The starting design was a nanobody directed at coenzyme PQQ synthesis protein D (PqqD) from Aliiruegeria. It sat with its CDR3 loop against a strand of the target and the neighbouring helices. All structures and binding effects here were evaluated by computer, and none was measured.

Target: MNATYATTDGVLESKLGDETVLLDMESGQYFGLDPVGSFVWHGLKDGKAPAEIIARLSEEFTDVPDSARADVVTFLRELAEKKLISPNA

Starting design: QVQLVESGGGLVQAGGSLRLSCAASGFTLSSYYTAWYRQAPGKEREWVAAISAGDGSTKYADSVKGRFTISRDNAKNTVYLQMNSLKPEDTAVYYCYVRKGFVYWGQGTQVTVSA

Predicted structure:
């Protein structure tokens, strides 16, 4: 993961406990993010690169699996496919 | 694409049993936390039971302990909820729920328990 990402403008968020609900105003679609997904999303909004977000997972969560890097990469791809993020130039 | 399809709901008399199924496609179910929720008319959706990623540890709401069993068949990529000793208060739409960065919900299956 060599790039940083921008979150798409016009996505509203609401906190529901330790989860996040996103509303894409353009499409009208809702997306729920679990606690790890919420952590990644907010890291991207803060301008953190994926490598830094992954490195901080064990500070925020217990029992982070060995597969965590691959899981975050998969999640980032899904965020991009849903047009919720785009790579910065 | 990720899909969750619930089935197995229906009408049953109190004291009866039903088994709900949640078939997943587009991902490996055993890699992620899976749960059942239910929503009765006029009430908020409530957590019922969960099965953890990996080792398959299970947890239950107090209202269903001893009556309901969550299980997973990894070969069929399916999670089940075996519901025994059903009560009218178990009447609800039952939803499959998966945490995979995004949260995913099925469309729900109706369970109706008559007195």
């Amino acid at each position: 993961m060599n790039a940083t990402y921008a979150t798409t403008d016009g996505v509203l968020e609401s906190k529901l406990g330790d989860e996040t609900v996103l509303l894409d105003m353009e499409s009208g679609q809702y997306f729920g993010l679990d606690p790890v997904g919420s952590f990644v999303w907010h890291g991207l909004k803060d301008g953190k690169a994926p490598a830094e977000i992954i490195a901080r997972l064990s500070e925020e969560f217990t029992d982070v699996p060995d597969s965590a890097r691959a899981d975050v990469v998969t999640f980032l791809r899904e965020l991009a496919e849903k047009k919720l993020i785009s790579p910065n130039a | 694409q990720v899909q969750l399809v619930e089935s197995g709901g229906g009408l049953v008399q109190a004291g009866g049993s039903l088994r709900l199924s949640c078939a997943a496609s587009g991902f490996t179910l055993s890699s992620y936390y899976t749960a059942w929720y239910r929503q009765a008319p006029g009430k908020e959706r409530e957590w019922v039971a969960a099965i953890s990623a990996g080792d398959g540890s299970t947890k239950y709401a107090d209202s269903v302990k001893g009556r309901f069993t969550i299980s997973r068949d990894n070969a069929k990529n399916t999670v089940y909820l075996q519901m025994n000793s059903l009560k009218p208060e178990d009447t609800a739409v039952y939803y499959c729920y998966v945490r995979k960065g995004f949260v995913y919900w099925g469309q729900g299956t109706q369970v109706t328990v008559s007195a």

Numbering ran sequentially along each chain, without an antibody scheme. The binder's Gly101 and Val103 made backbone hydrogen bonds to the target's Asp34 and Gly32, respectively. Between them, Phe102 lay against the target's Phe31, Leu33, Phe75, Glu78, Leu79, Lys82 and Leu84. The binder's Tyr97 and Arg99 engaged the target's Glu19, and Lys100 formed a salt bridge with its Glu78.

Each variant was built on the best design so far, the incumbent, and compared with it.

## G101A and F102L

We began with G101A and F102L. Gly101 had hydrogen-bonded to the target's Asp34, and Phe102 had covered a largely hydrophobic patch. The pair was predicted to weaken binding greatly, and no reliable pose emerged. Leucine may have filled the patch poorly, but the two effects could not be separated.

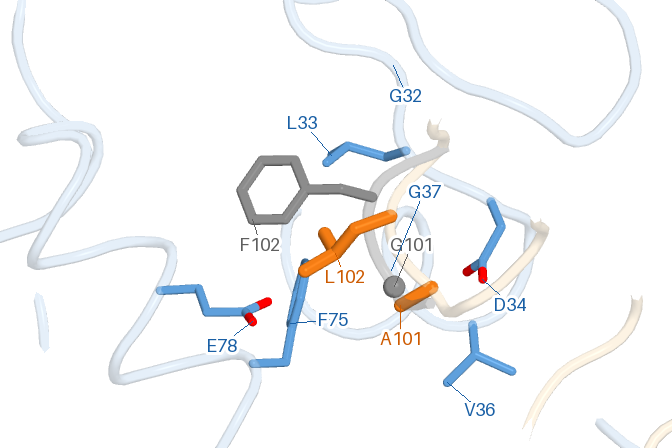
G101A and F102L, laid onto the earlier pose near the target's Asp34, Phe75 and Glu78, with old side chains gray, new ones orange and target residues blue. In every panel, a dashed line is a polar contact in that particular model; some don't hold up in repeat predictions, and the text doesn't count them.

## Y97F

Y97F removed the hydroxyl from a tyrosine that had hydrogen-bonded to the target's Glu19. This was predicted to impair binding severely, leaving the binder's placement uncertain. Since the ring remained, the hydroxyl's bond to the carboxylate was probably what mattered.

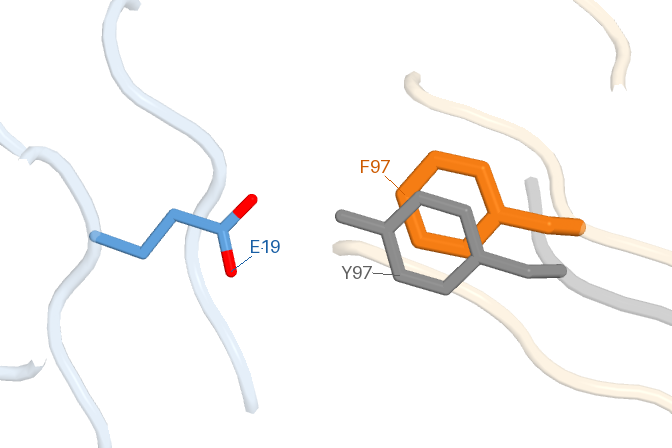
Y97F beside the target's Glu19.

## V103Q

Next came V103Q, where valine had rested against the target's Gly32 and Asp34. Binding was predicted to weaken sharply, with no dependable model of the complex. A flexible, polar glutamine may have suited this strand contact less well than a β-branched hydrophobic residue.

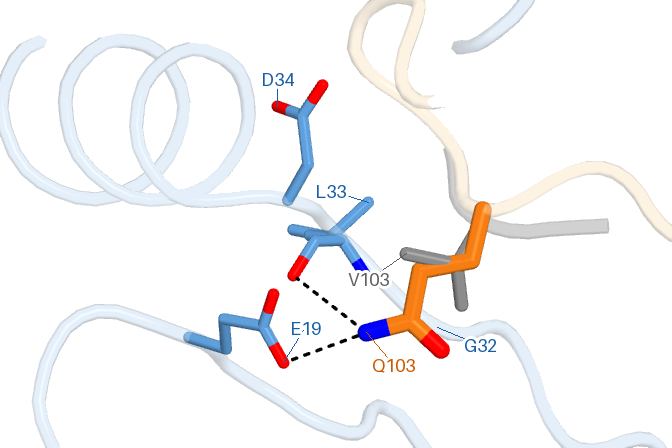
V103Q with the target's Glu19, Gly32, Leu33 and Asp34.

## F102Y and Y104F

F102Y added a hydroxyl to the ring on the hydrophobic patch, while Y104F took one from a residue that only grazed the target's Glu78. Together they were predicted to impair binding heavily, and the pose was unresolved. Burying a hydroxyl can be costly, though either edit could have been responsible.

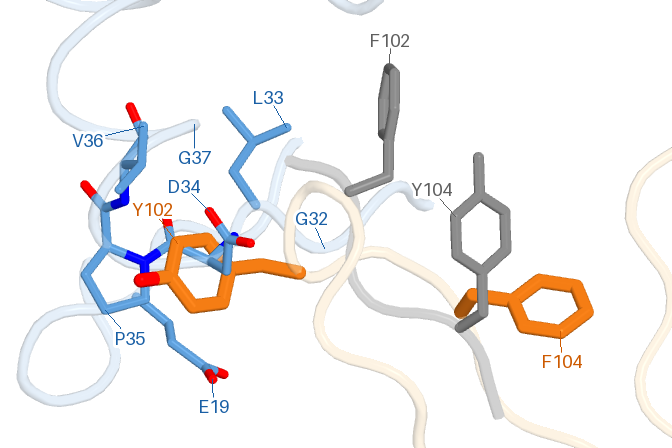
F102Y and Y104F, laid onto the earlier pose near the target's Gly32, Leu33 and Asp34.

## G101M and V103I

G101M placed a side chain where glycine had offered the target's Asp34 only backbone, and V103I enlarged the valine lying against its Gly32 and Asp34. This variant was predicted to strengthen binding greatly and became the incumbent.

The backbone bonds survived. Met101 reached the target's Val36, Gly37, Asp71, Val72 and Phe75, while Ile103 added contact with Glu19 and Leu33. Elsewhere, the binder's Tyr32, in CDR1, gained a hydrogen bond to Asp71, Tyr104 gained one to Glu78, and Arg99 formed a salt bridge with Asp18, although Lys100 lost its bridge to Glu78. Burying more nonpolar surface probably helped, but neither edit could take sole credit.

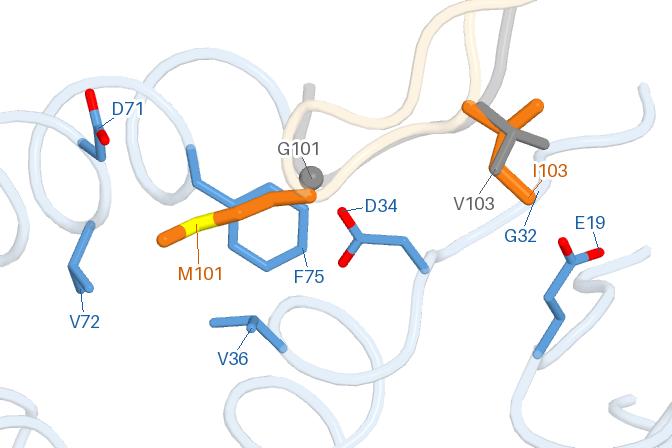
G101M and V103I with the target's Glu19, Gly32, Asp34, Val36, Val72 and Phe75.

## Y32F

In CDR1, Y32F altered the tyrosine hydrogen-bonded to the target's Asp71. The edit was predicted to weaken binding. Phe32 found no lasting contact, and the binder also lost Arg99's link to Asp18, Phe102's to Leu84 and Tyr104's to Glu78. The hydroxyl may have steadied the wider interface.

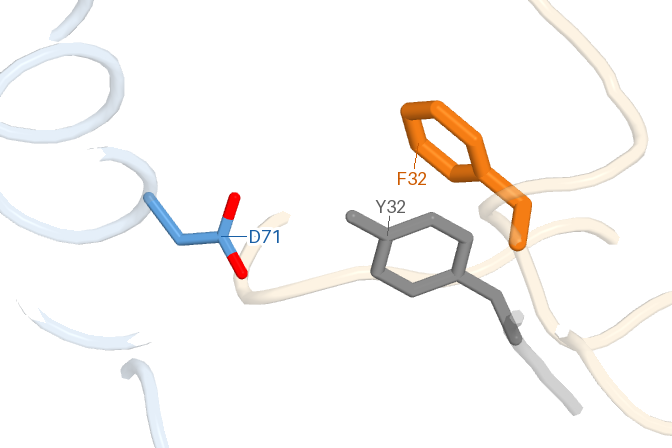
Y32F beside the target's Asp71.

## Y32E and Y104D

Y32E and Y104D replaced the tyrosines bonded to the target's Asp71 and Glu78, respectively. They were predicted to impair binding drastically, and the binder could not be placed with confidence. Each put a negative charge opposite an acid, so repulsion was plausible at either site.

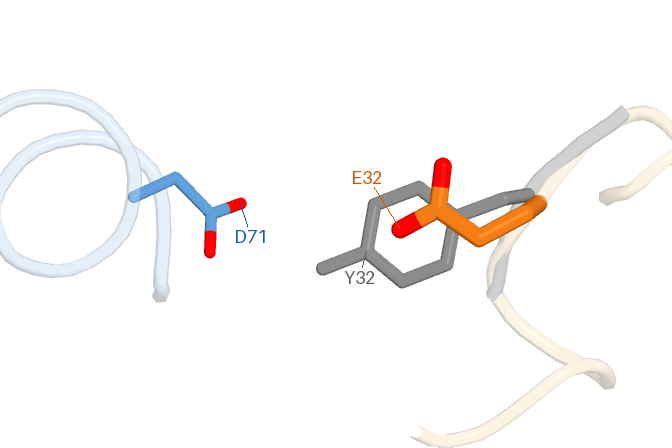
Y32E, laid onto the earlier pose beside the target's Asp71.

## M101L

M101L exchanged the methionine nestled among the target's Val36, Gly37, Asp71, Val72 and Phe75. It was predicted to improve binding, and the variant took over as incumbent. Leu101 touched the same residues and kept the bonds to Asp34, while Phe102 lost touch with Leu84. The contacts did not explain the gain; perhaps the less flexible leucine fitted the pocket at lower entropic cost.

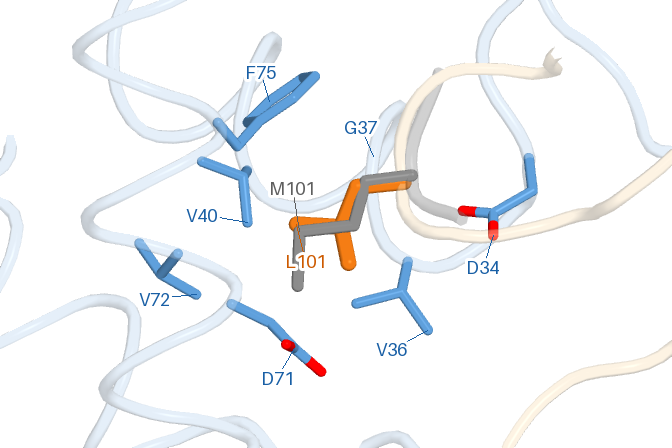
M101L among the target's Asp34, Val36, Gly37, Val40, Asp71, Val72 and Phe75.

## Y97P and I103Y

Y97P replaced the tyrosine bonded to the target's Glu19, and I103Y the isoleucine lying along its Gly32, Leu33 and Asp34. Binding was predicted to weaken greatly, and no trustworthy pose was found. Proline could have distorted the loop's base as well as removing the hydroxyl, or tyrosine could have crowded the strand.

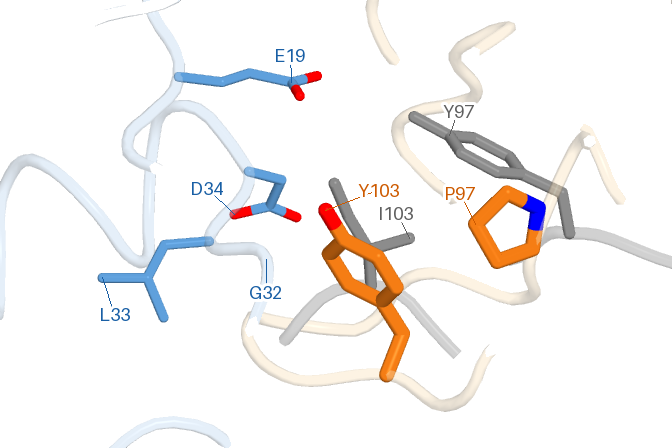
Y97P and I103Y with the target's Glu19, Gly32, Leu33 and Asp34.

## L101M and F102I

L101M returned methionine to the pocket by the target's Val36 and Val72, and F102I replaced the ring on the adjacent patch. The combination was predicted to impair binding severely.

Met101 kept the pocket contacts, but Ile102 reached only the target's Phe75, Glu78 and Lys82, abandoning Phe31, Leu33 and Leu79. Arg99's salt bridges to Asp18 and Glu19 disappeared, as did one from Lys100 to Asp71. Methionine alone had trailed leucine by less, so the missing ring probably caused the additional loss.

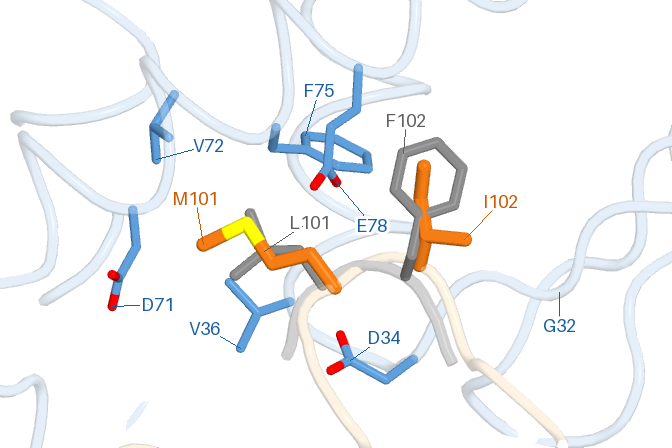
L101M and F102I with the target's Asp34, Val36, Val72, Phe75 and Glu78.

## R99Y and L101E

R99Y changed the arginine paired with the target's Asp18 and Glu19, and L101E changed the leucine in the pocket. These edits were predicted to weaken binding sharply, leaving no credible arrangement of the complex. Removing a positive charge and putting an acid in a mostly nonpolar site near the target's Asp71 were both likely penalties.

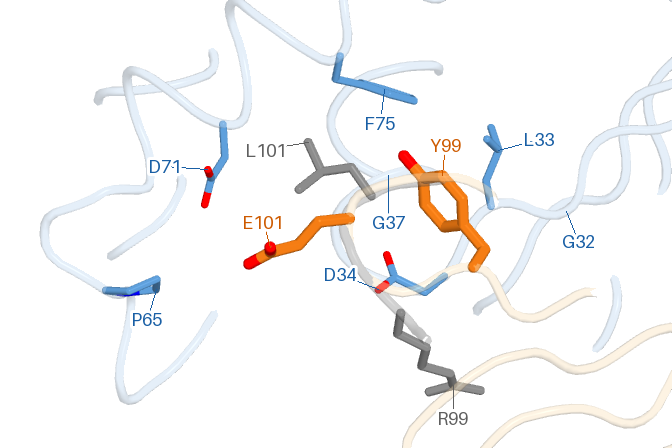
R99Y and L101E with the target's Leu33, Asp34, Gly37, Asp71 and Phe75.

## Y104T

Y104T shortened the residue hydrogen-bonded to the target's Glu78. By itself, it was predicted to impair binding greatly, and the pose became uncertain. Threonine kept a hydroxyl, but presumably lacked tyrosine's reach and broad ring.

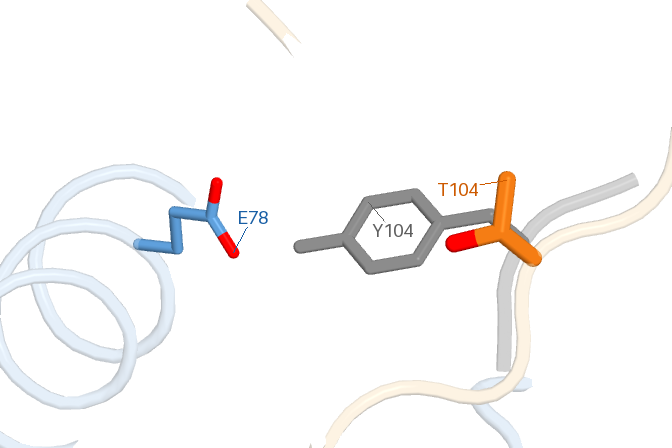
Y104T beside the target's Glu78.

## I103R

With I103R, arginine replaced the isoleucine touching the target's Glu19, Gly32, Leu33 and Asp34. Binding was predicted to weaken heavily, and the model settled on no clear pose. Despite the nearby acids, this position seemed to need compact hydrophobic contact, as glutamine had also suggested.

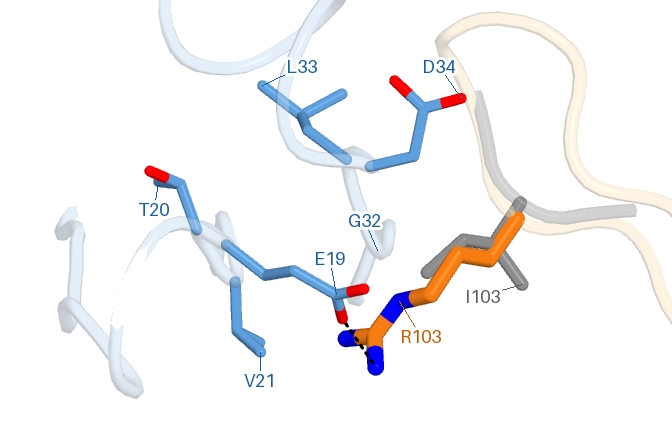
I103R with the target's Glu19, Thr20, Val21, Gly32, Leu33 and Asp34.

## Y104W

Y104W put a larger ring in place of the tyrosine bonded to the target's Glu78. This was predicted to weaken binding, though less than threonine had. Trp104 leaned on Glu78 without the hydrogen bond, and Arg99 picked up contact with the target's Pro35. An aromatic surface apparently preserved part of tyrosine's contribution.

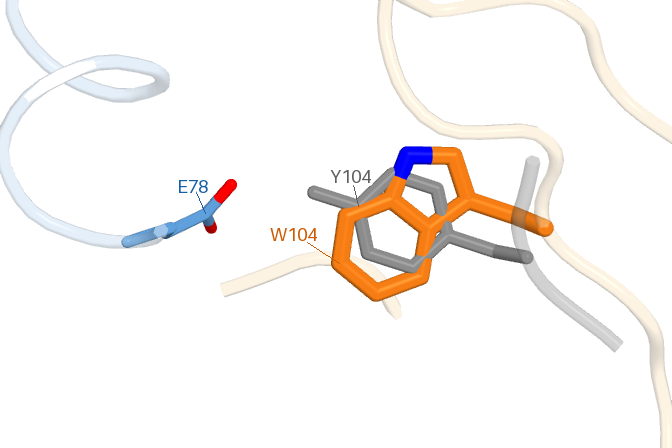
Y104W beside the target's Glu78.

## L101V and Y104H

L101V shortened the leucine in the pocket by the target's Val72, while Y104H replaced the hydrogen-bond partner of its Glu78. The pair was predicted to impair binding markedly, and no convincing pose resulted. Either side chain may have been too short for its site.

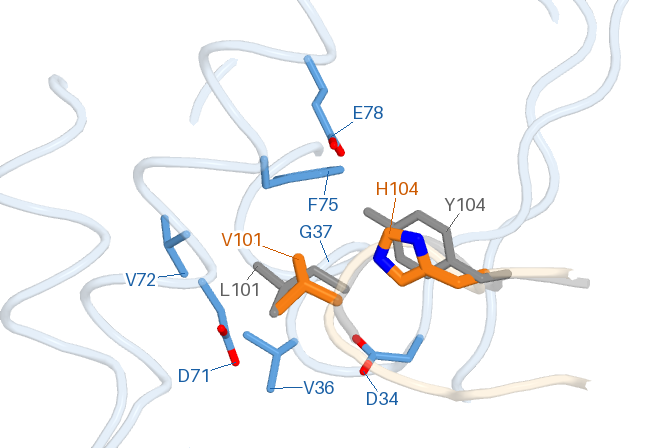
L101V and Y104H with the target's Asp34, Val36, Val72, Phe75 and Glu78.

## Y97F and Y104L

Y97F and Y104L removed the hydroxyls at positions bonded to the target's Glu19 and Glu78, respectively. They were predicted to weaken binding drastically, with the binder's position left in doubt. Y97F alone had done similar harm to the starting design, so leucine's share was unknown.

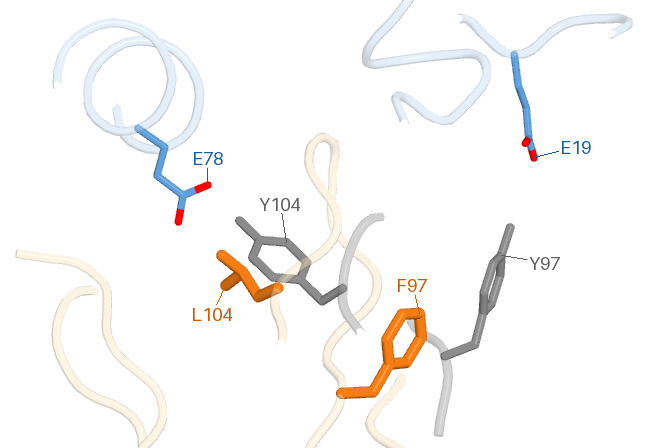
Y97F and Y104L with the target's Glu19 and Glu78.

## Y97G and L101I

Y97G deleted the side chain that reached the target's Glu19, and L101I moved the branch point of the residue in the pocket. Binding was predicted to weaken severely, and the complex could not be modelled reliably. Losing Tyr97 might have sufficed, so this said little about isoleucine.

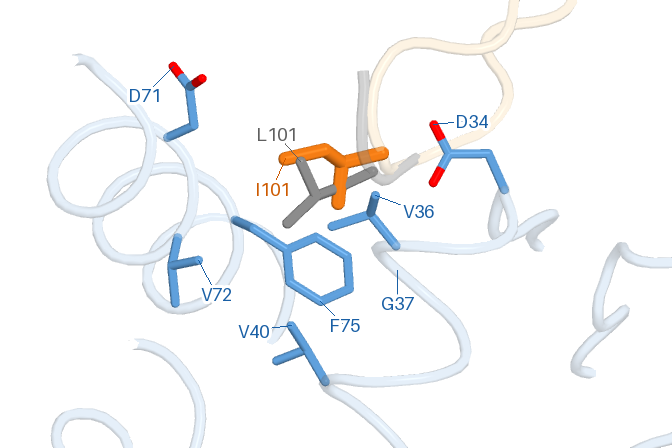
L101I among the target's Asp34, Val36, Gly37, Val40, Asp71, Val72 and Phe75.

## L101Y

L101Y introduced a ring where leucine had touched the target's Val36, Gly37, Asp71, Val72 and Phe75. It was predicted to impair binding greatly. Tyr101 kept those neighbours and the bonds to Asp34, and Lys100 pressed against Asp71. However, the binder's Tyr32 lost hold of Asp71, and Arg99 lost its bridge to Asp18. The bulkier side chain may have nudged the binder out of position.

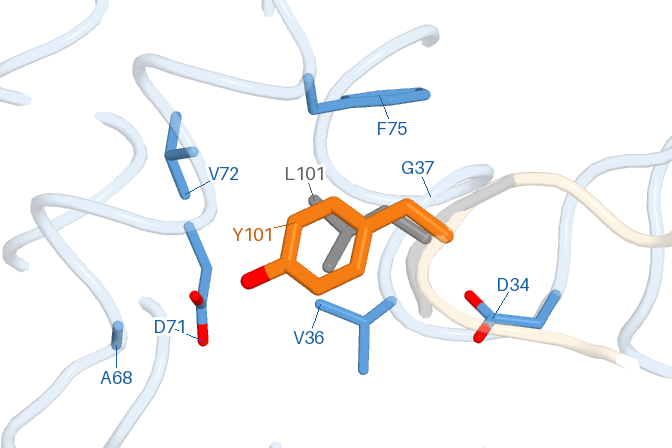
L101Y among the target's Asp34, Val36, Gly37, Ala68, Asp71, Val72 and Phe75.

## What the target wanted

The best design overall carried G101L and V103I. It had a confidently modelled interface and was predicted to bind far more strongly than the starting design.

Final design: QVQLVESGGGLVQAGGSLRLSCAASGFTLSSYYTAWYRQAPGKEREWVAAISAGDGSTKYADSVKGRFTISRDNAKNTVYLQMNSLKPEDTAVYYCYVRKLFIYWGQGTQVTVSA

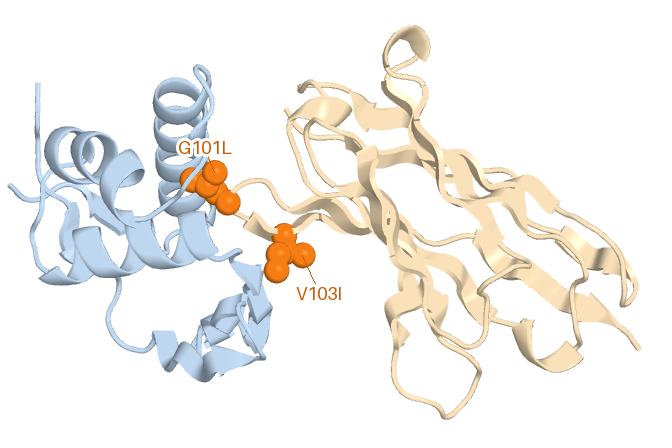
The final complex, with the target pale blue, the binder pale orange and the side chains that differ from the start as orange spheres.

The predictions favored a hydrophobic centre in CDR3, held by backbone hydrogen bonds to the target's Gly32 and Asp34. Binder position 101 did best with a medium-sized nonpolar side chain, leucine ahead of methionine, in the pocket by the target's Val36, Val72 and Phe75. Position 102 favored phenylalanine, spanning the target's Phe31, Leu33, Phe75 and Leu79, although its replacements always came with another edit. Position 103 suited a β-branched hydrophobic residue, with isoleucine in the best design.

Around that centre, the predictions favored partners for the target's acids: the binder's Tyr32 and Lys100 for Asp71, Tyr97 for Glu19, Arg99 for Asp18 and Glu19, and Tyr104 for Glu78. They argued against replacing those tyrosines, putting a bulky ring at 101, or placing long polar side chains at 103. On the weaker evidence of paired edits, they also discouraged adding negative charge opposite this already acidic surface.